Editing a minibinder against DNA polymerase III subunit psi

The target was DNA polymerase III subunit psi from Bacteroidota.

Target sequence: MTESADSIFTEELYQIRPLPTVVLTKPWKEVSQAEQELLARIITALKFSMDGISIIYQDKLDLSALPVKPEKVIYFGALPAGLAHYEHIEAQGVSLVASEELEQLLTNDPARKRLWTALKQLFSI

Starting binder sequence: SISAKELEKFLEKLLKFVEKNPKNKEVIANALRFLFELAKLVKSKEKMKIIKKYNRKIIEVYMKHGGKNEASYIIVKKQ

The predicted pose of the binder on its target:
């Protein structure tokens, strides 16, 4: 897509933005296939591909430890102090939604719906 | 207001700064954001063409110096 700049970029304005960041509380190799497929479905619904996001493992959510300062974070895990699940939070240029773990979402349609509502706010859709 | 010639001179200086920091994704992102905000303010087709020219040149710096292969940023279309 970007290899033919003359045909694609001559008439429009483009920006670069940090990738959306997904933070998980277990290493990727410990994430089940069902959980990976659920994450892929969520990411696709947001109009991204899995290779178009950053997936980071942290035992506890720590935005200051991320290798690139994100603009948008989706956290799957236990609630850190001061946060509520499925609420859109803005702090210091970072927009965040916290969700229950992917494993818990596999069989919880109401939680997946609550997550989607919060993600629409996070991505302004 | 700024003339088209003055705009081009300023944007050439911006491009030179970007070219001195070609692996700094934040510098590149900020330069592109600045061009986008300028584009909201100009009403001249001539000035808009200049802004689009420099937007393309800065994107080319990004692509030349590790853009997609480092996978930390994504190109997005604005308006």
């Amino acid at each position: 897509m970007t290899e033919s700049a003359d045909s694609i970029f001559t008439e429009e304005l483009y920006q670069i933005r940090p990738l959306p960041t997904v933070v998980l509380t277990k290493p990727w190799k410990e994430v089940s296939q069902a959980e990976q497929e659920l994450l892929a479905r969520i990411i696709t619904a947001l109009k991204f591909s899995m290779d178009g996001i950053s997936i980071i493992y942290q035992d506890k959510l720590d935005l200051s430890a991320l290798p690139v300062k994100p603009e948008k974070v989706i956290y799957f895990g236990a609630l850190p102090a001061g946060l509520a699940h499925y609420e859109h939070i803005e702090a210091q240029g970072v927009s965040l939604v916290a969700s229950e773990e992917l494993e818990q979402l596999l069989t919880n349609d109401p939680a997946r719906k609550r997550l989607w509502t919060a993600l629409k706010q996070l991505f302004s859709i | 207001s700024i003339s088209a010639k003055e705009l081009e001179k300023f944007l050439e200086k911006l491009l030179k700064f970007v070219e001195k920091n070609p692996k700094n994704k934040e510098v590149i992102a900020n330069a592109l954001r600045f061009l986008f905000e300028l584009a909201k303010l100009v009403k001249s087709k001539e000035k808009m063409k200049i802004i689009k020219k420099y937007n393309r040149k800065i994107i080319e710096v990004y692509m030349k110096h590790g853009g997609k292969n480092e996978a930390s940023y994504i190109i997005v279309k604005k308006q």

All structures and binding effects described here were computed, and none was measured.

The first mutant made Y73M and I74Q in the binder's strand. Tyr73 had rested against the target's Ile16, Arg17, Pro18 and Val68, while Ile74 touched Leu19 and paired its backbone with Arg17. Predicted affinity turned out lower than that of the reference, the best design so far, which here was the starting binder. No reliable pose emerged. Trading an aromatic and a branched side chain for flexible ones may have loosened the strand.

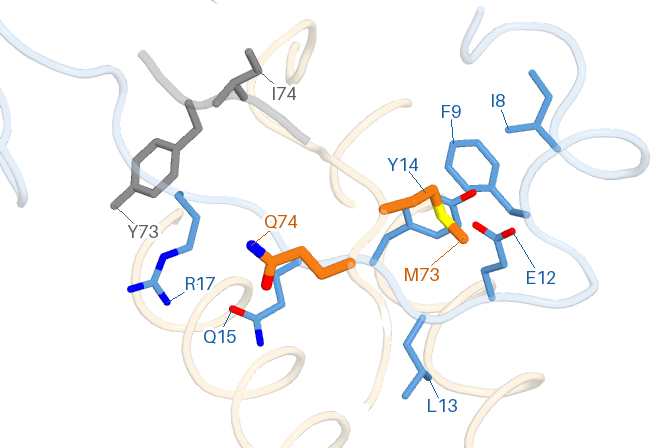
Y73M and I74Q laid onto the reference pose near target Tyr14, Gln15 and Arg17, with old side chains gray, new ones orange and target residues blue. Throughout, dashed lines are the polar contacts of just the one model drawn; the text goes by what most predictions agree on, which may be fewer bonds.

The next mutant combined K25Y, E46D, I59L and G66Y. Binder Lys25 had only grazed the target's Ile16, Ile59 lay against its Tyr14, and Glu46 and Gly66 had no lasting contact. For this variant the predicted strength of binding grew, and it became the reference. Tyr25 covered target Ile16, Arg17 and Leu19 and hydrogen bonded to the Arg17 backbone. Tyr66 met target Leu19, Asp51 and Gly52 and made a backbone bond with Ser49. Leu59 stayed on Tyr14, and Asp46 remained out of contact.

The pose also moved. The binder's strand slid by two residues, so that Ser72, Ile74, Val76 and Lys78 paired with target Arg17, Gln15, Leu13 and Glu11, and the binder's loop reached target Lys47. The rings plausibly helped by covering unused surface around Leu19, though no edit was tested alone.

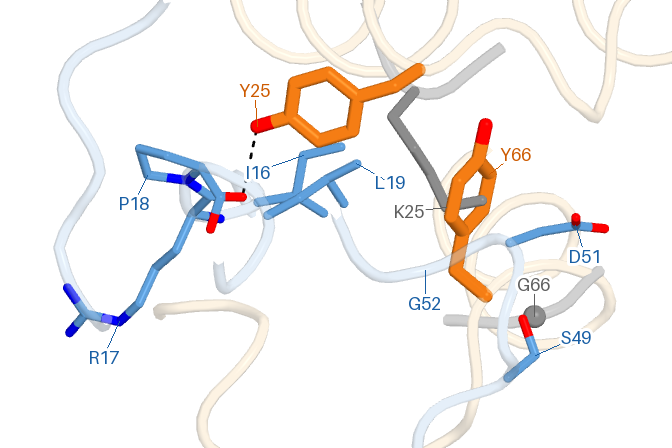
G66Y and K25Y, with the old binder laid onto the new pose, near target Ile16, Arg17, Leu19 and Asp51.

R33N, S72E, Y73F and V76T followed. Binder Arg33 had brushed target Gln15, and Tyr73 lay on Tyr14 and Ile16. Ser72 and Val76 held their backbone pairings and touched target Phe48 and Gln15, respectively. This mutant was predicted to bind less tightly than the reference. Asn33 gained a hydrogen bond to Gln15, but Glu72 and Thr76 lost their pairings, Phe73 made only glancing contact, and backbone bonds to target Lys47 and Ser49 disappeared. The new bond apparently could not offset so much lost pairing.

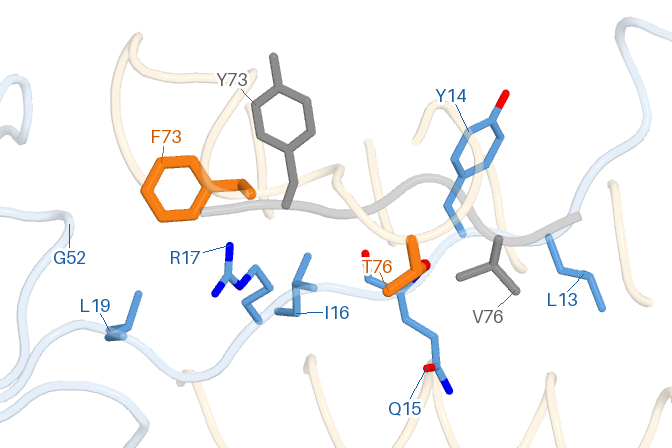
Y73F and V76T near target Leu13, Tyr14, Gln15 and Ile16.

Another mutant carried L35R, K52R, I74L and K78A. Binder Leu35 had skimmed target Leu13, Lys52 leaned on the same residue, and Ile74 and Lys78 paired with target Gln15 and Glu11. Computed affinity fell steeply, and the complex could not be placed with confidence. A charged arginine in place of Leu35 may have disturbed the binder's helix packing, but no contacts were available to test that idea.

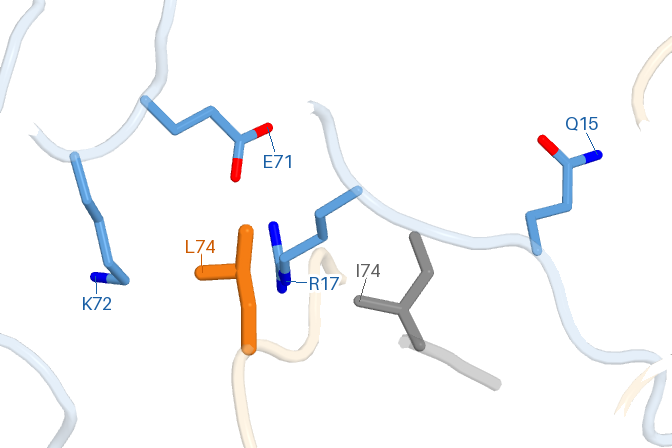
I74L laid onto the reference pose near target Gln15 and Arg17.

Y25N, R33N and N69V came next. Binder Tyr25 had spanned target Ile16, Arg17 and Leu19, Arg33 lightly touched Gln15, and Asn69 bonded to the backbone of Leu46 and Lys47 while lying against Phe48. Modelled binding strength shrank. Asn25 reached only Ile16, Val69 let go of the target, and Asn33 again bonded to Gln15. The strand slipped back toward its starting alignment, suggesting that the lost contacts had helped hold the newer pose.

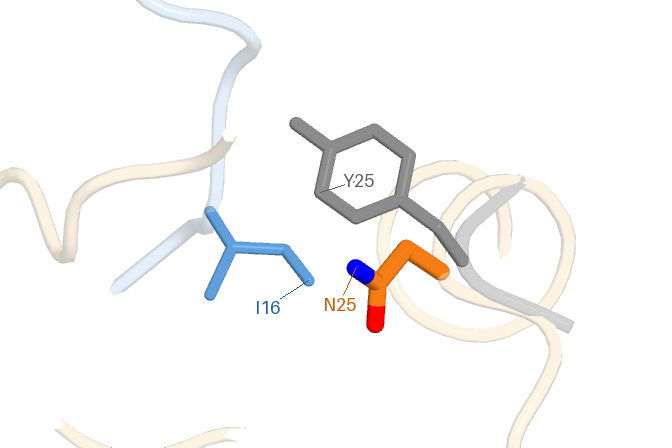
Y25N, with the old binder laid onto the new pose, beside target Ile16.

The following mutant joined K23L, Y25H, R56E and H65F. Binder Lys23 had formed a salt bridge with target Asp51, Tyr25 covered Ile16, Arg17 and Leu19, Arg56 rested on Tyr14, and His65 shared a backbone hydrogen bond with Ser49. It was expected to bind far less tightly than the reference and gave no dependable pose. Removing the charge facing Asp51 and shrinking the ring at position 25 could both have contributed.

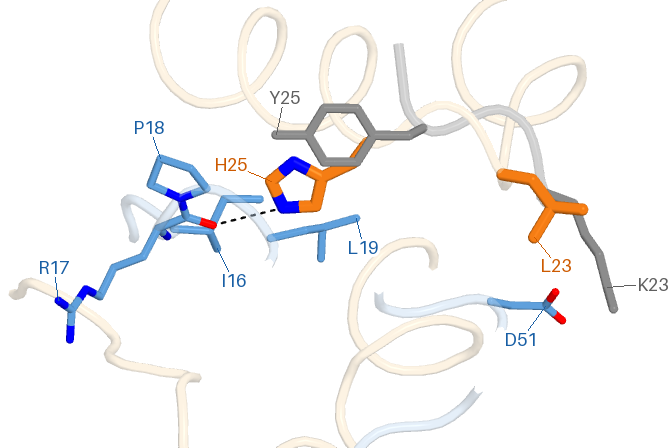
Y25H and K23L near target Ile16, Arg17, Leu19 and Asp51.

Y62F and N69S were then tried together. Binder Tyr62 had sat on target Ile16, and Asn69 gripped the stretch from Leu46 to Phe48. Affinity following these edits was predicted to be lower. Phe62 kept Ile16, but the pose shifted, Ser69 made no stable contact, and binder His65 and Tyr66 lost their bonds to target Ser49. Binder Arg33 gained a salt bridge to target Glu71. In this sequence, release of the target's loop probably outweighed that gain.

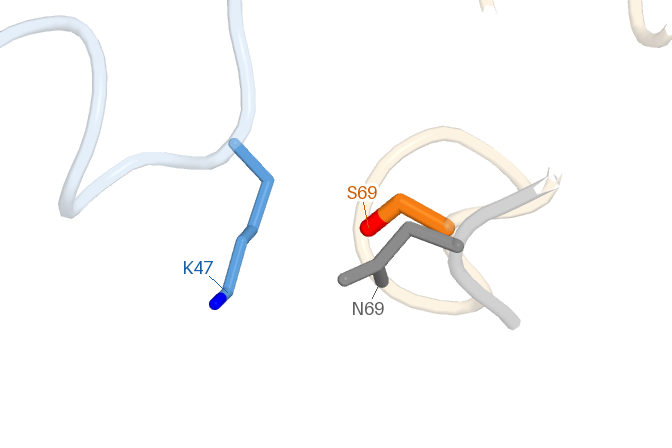
N69S, with the old binder laid onto the new pose, near target Lys47.

The next set was K45Y, N69L, I75Q and K77Y. Binder Lys45 had grazed target Phe9, Asn69 held Leu46 to Phe48, Ile75 lay on Glu12 and Tyr14, and Lys77 touched Glu12. For this mutant, computed binding weakened. Tyr45 reached target Asp6 and Phe9, but Leu69 hardly met the loop. The strand moved by one residue, pairing Gln75 with target Gln15 and Tyr77 with Leu13. Extra contact at the edge seemingly did not repay the altered alignment and looser loop.

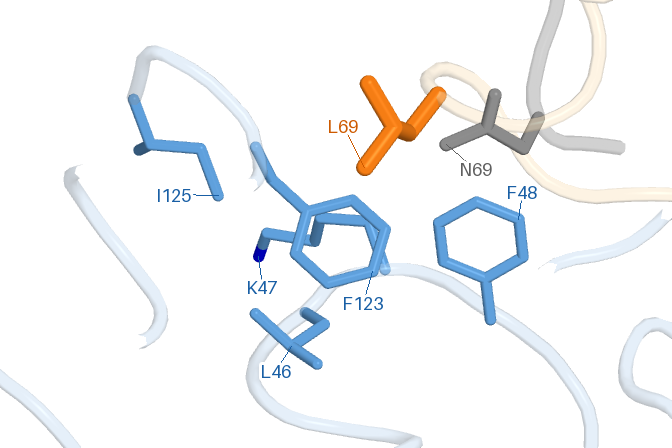
N69L near target Leu46, Lys47 and Phe48.

M48H and G67L changed a binder methionine that had touched target Glu11 and a loop glycine just within reach of Lys47, Phe48 and Ser49. The mutant was predicted to bind much less tightly than the reference, with no trustworthy pose. Glycine allows backbone angles that leucine resists, so the turn after the helix may have suffered, although His48 could also have been responsible.

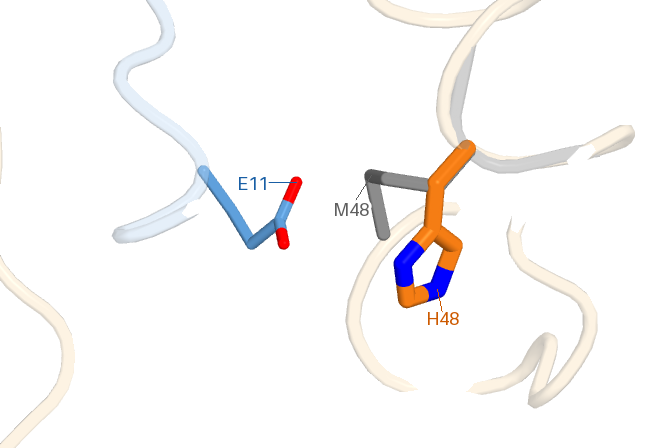
M48H laid onto the reference pose beside target Glu11.

N55V and S72V introduced two valines. Binder Asn55 had lain against target Leu13 and Tyr14 and hydrogen bonded to the Tyr14 backbone, while Ser72 paired with Arg17 and touched Phe48. Predicted affinity turned out far lower, and no pose was credible. Valine has no polar side chain to satisfy an exposed backbone group, and its branching might also have crowded position 72.

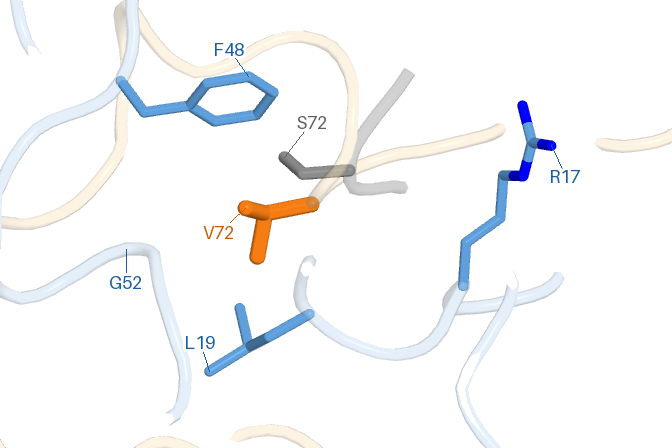
S72V near target Arg17, Leu19 and Phe48.

F36H, N55Q, I74P and V76S made up the next mutant. Binder Phe36 had rested on target Leu13, Asn55 bonded to the Tyr14 backbone, and Ile74 and Val76 paired with Gln15 and Leu13. Modelled binding strength dropped sharply, leaving no settled pose. Proline lacks the backbone hydrogen needed for regular strand pairing, which made Pro74 a natural suspect among these edits.

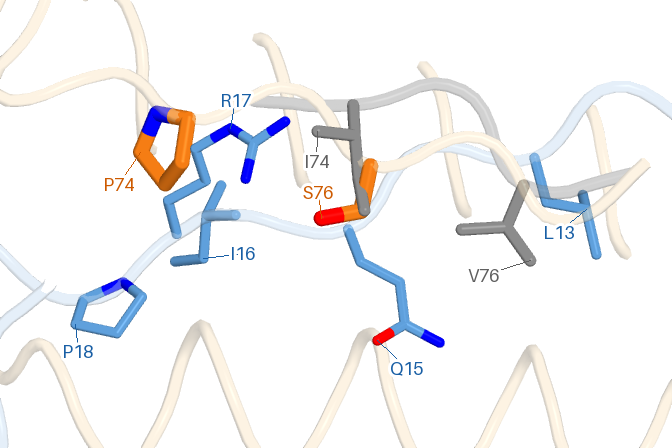
V76S and I74P laid onto the reference pose along target Leu13, Gln15 and Arg17.

Y25M, S72A, I74A and I75V each trimmed a binder side chain. Tyr25 had covered target Ile16, Arg17 and Leu19, Ser72 touched Phe48, Ile74 lay on Gln15 and Arg17, and Ile75 on Glu12 and Tyr14. This variant was computed to bind far less tightly than the reference and could not be positioned reliably. The combined loss of packing along the target's strand was a plausible cause.

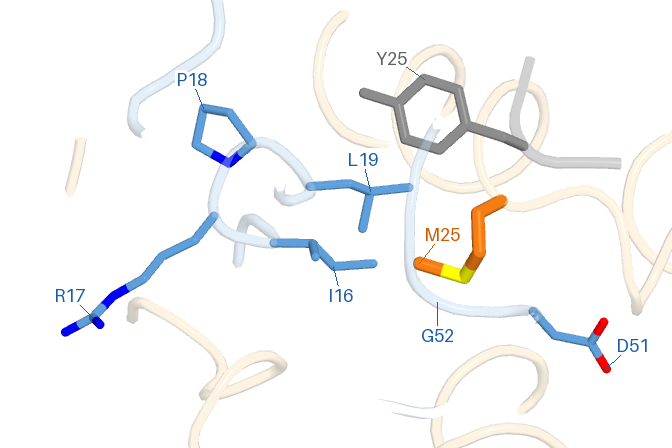
Y25M near target Ile16, Arg17, Leu19 and Asp51.

Y62F and N69S returned, now with H65K and I74E. Binder Tyr62 had touched target Ile16, His65 bonded to Ser49, Asn69 held Leu46 to Phe48, and Ile74 lay across Gln15 and Arg17. Predicted affinity turned out higher, and this mutant became the reference. Lys65 formed a salt bridge with target Asp51, and Glu74 formed one with Arg17, both keeping their backbone bonds. Phe62 added target Leu19, and Ser69 held Lys47 and Phe48 this time, though binder Lys78 lost its pairing with Glu11. Since Y62F and N69S had lowered predicted affinity by themselves, the complementary charges, singly or together, probably made the difference.

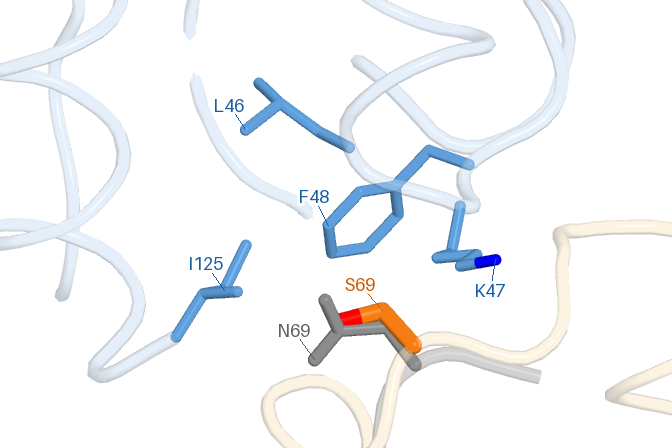
N69S near target Leu46, Lys47 and Phe48.

K45P and K78L replaced two binder lysines. Lys45 had no persistent contact, and Lys78 by now only brushed target Ile8 and Glu11. The computed strength of binding grew, and both edits passed into the reference. Leu78 lay against Glu11 and restored the backbone pairing there, while binder Glu74 gained contact with target Gln15. A better seated strand end may explain this, although Pro45, still away from the target, could have acted through the binder's fold.

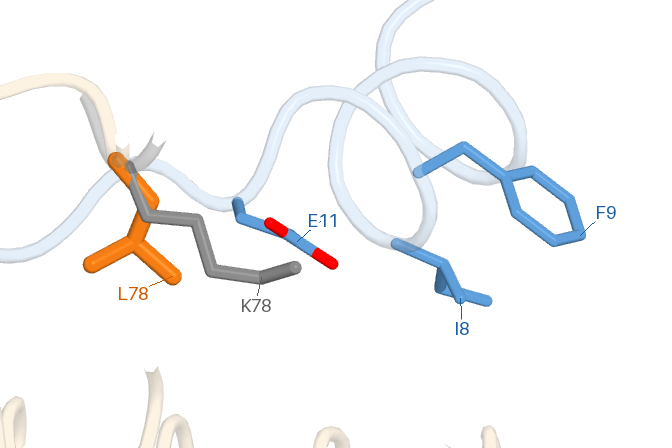
K78L near target Ile8, Phe9 and Glu11.

M48F was then paired with S72Q. Binder Met48 had touched target Glu11, and Ser72 paired with Arg17 beside the target's Phe48. The mutant was predicted to bind far less tightly than the reference. Yet binder Phe48 reached both Glu11 and Leu13, and Gln72 kept its pairing while adding bonds to the backbone of target Arg17 and Pro18. These contacts did not explain the drop.

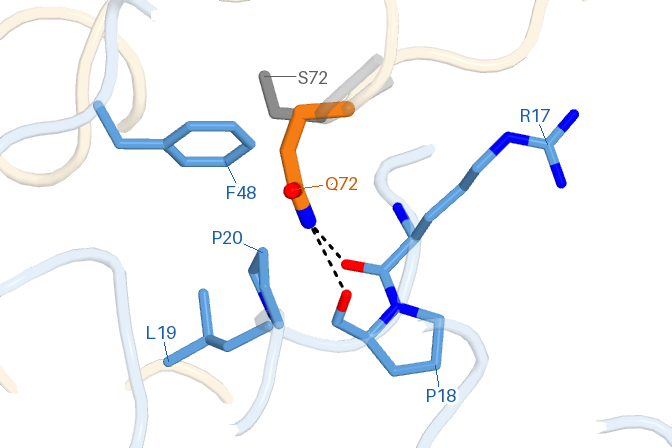
S72Q near target Arg17, Pro18 and Phe48.

M48F appeared again with K52R and K68R. Binder Met48 had touched target Glu11, Lys52 skimmed Glu11 to Leu13, and Lys68 shared a backbone bond with Lys47. Predicted affinity rose, and all three edits were kept. Binder Phe48 again covered Glu11 and Leu13, Arg52 formed a salt bridge with Glu11 and leaned on Leu13, and Arg68 preserved the backbone bond. The ring and the charge pair likely secured this end of the site. The result also pointed to S72Q as the preceding mutant's liability, and showed that K52R, earlier part of a steep predicted loss, could be accommodated.

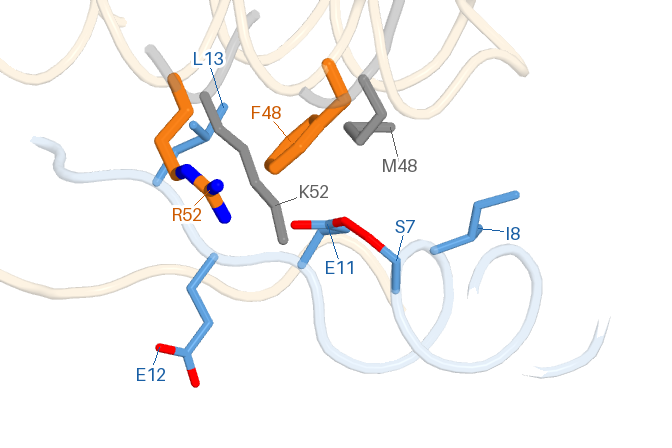
K52R and M48F near target Glu11, Glu12 and Leu13.

This mutant was the best overall, with a confidently modelled interface and predicted binding far stronger than at the start.

Final binder sequence: SISAKELEKFLEKLLKFVEKNPKNYEVIANALRFLFELAKLVKSPDKFKIIRKYNRKILEVFMKKYGRSEASYEIVKLQ

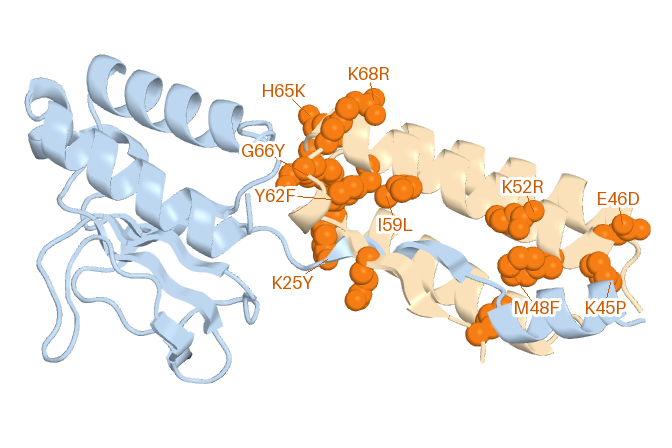
The final complex, with the target pale blue, the binder pale orange and side chains that differ from the start as orange spheres.

The predictions favor a binder that pairs its backbone with the target's Arg17, Gln15, Leu13 and Glu11, using positions 72, 74, 76 and 78, and holds the target's Lys47 to Ser49 loop through positions 65, 66, 68 and 69. Around that frame they favor aromatic and nonpolar cover: binder Tyr25, Phe62 and Tyr66 around target Leu19; Ile28, Leu32 and Tyr73 on Ile16; Leu59 and Ile75 on Tyr14; and Phe36 and Phe48 on Leu13. They also favor binder Asn55 bonding to the Tyr14 backbone, and opposite charges at the rim, with binder Arg52, Lys65 and Glu74 facing target Glu11, Asp51 and Arg17.

They disfavor proline in the paired strand, wholesale trimming of its side chains, nonpolar residues at position 69, and replacing Tyr25, Asn55 or Ser72. Because every mutant carried several edits, these preferences remain inferences from combinations.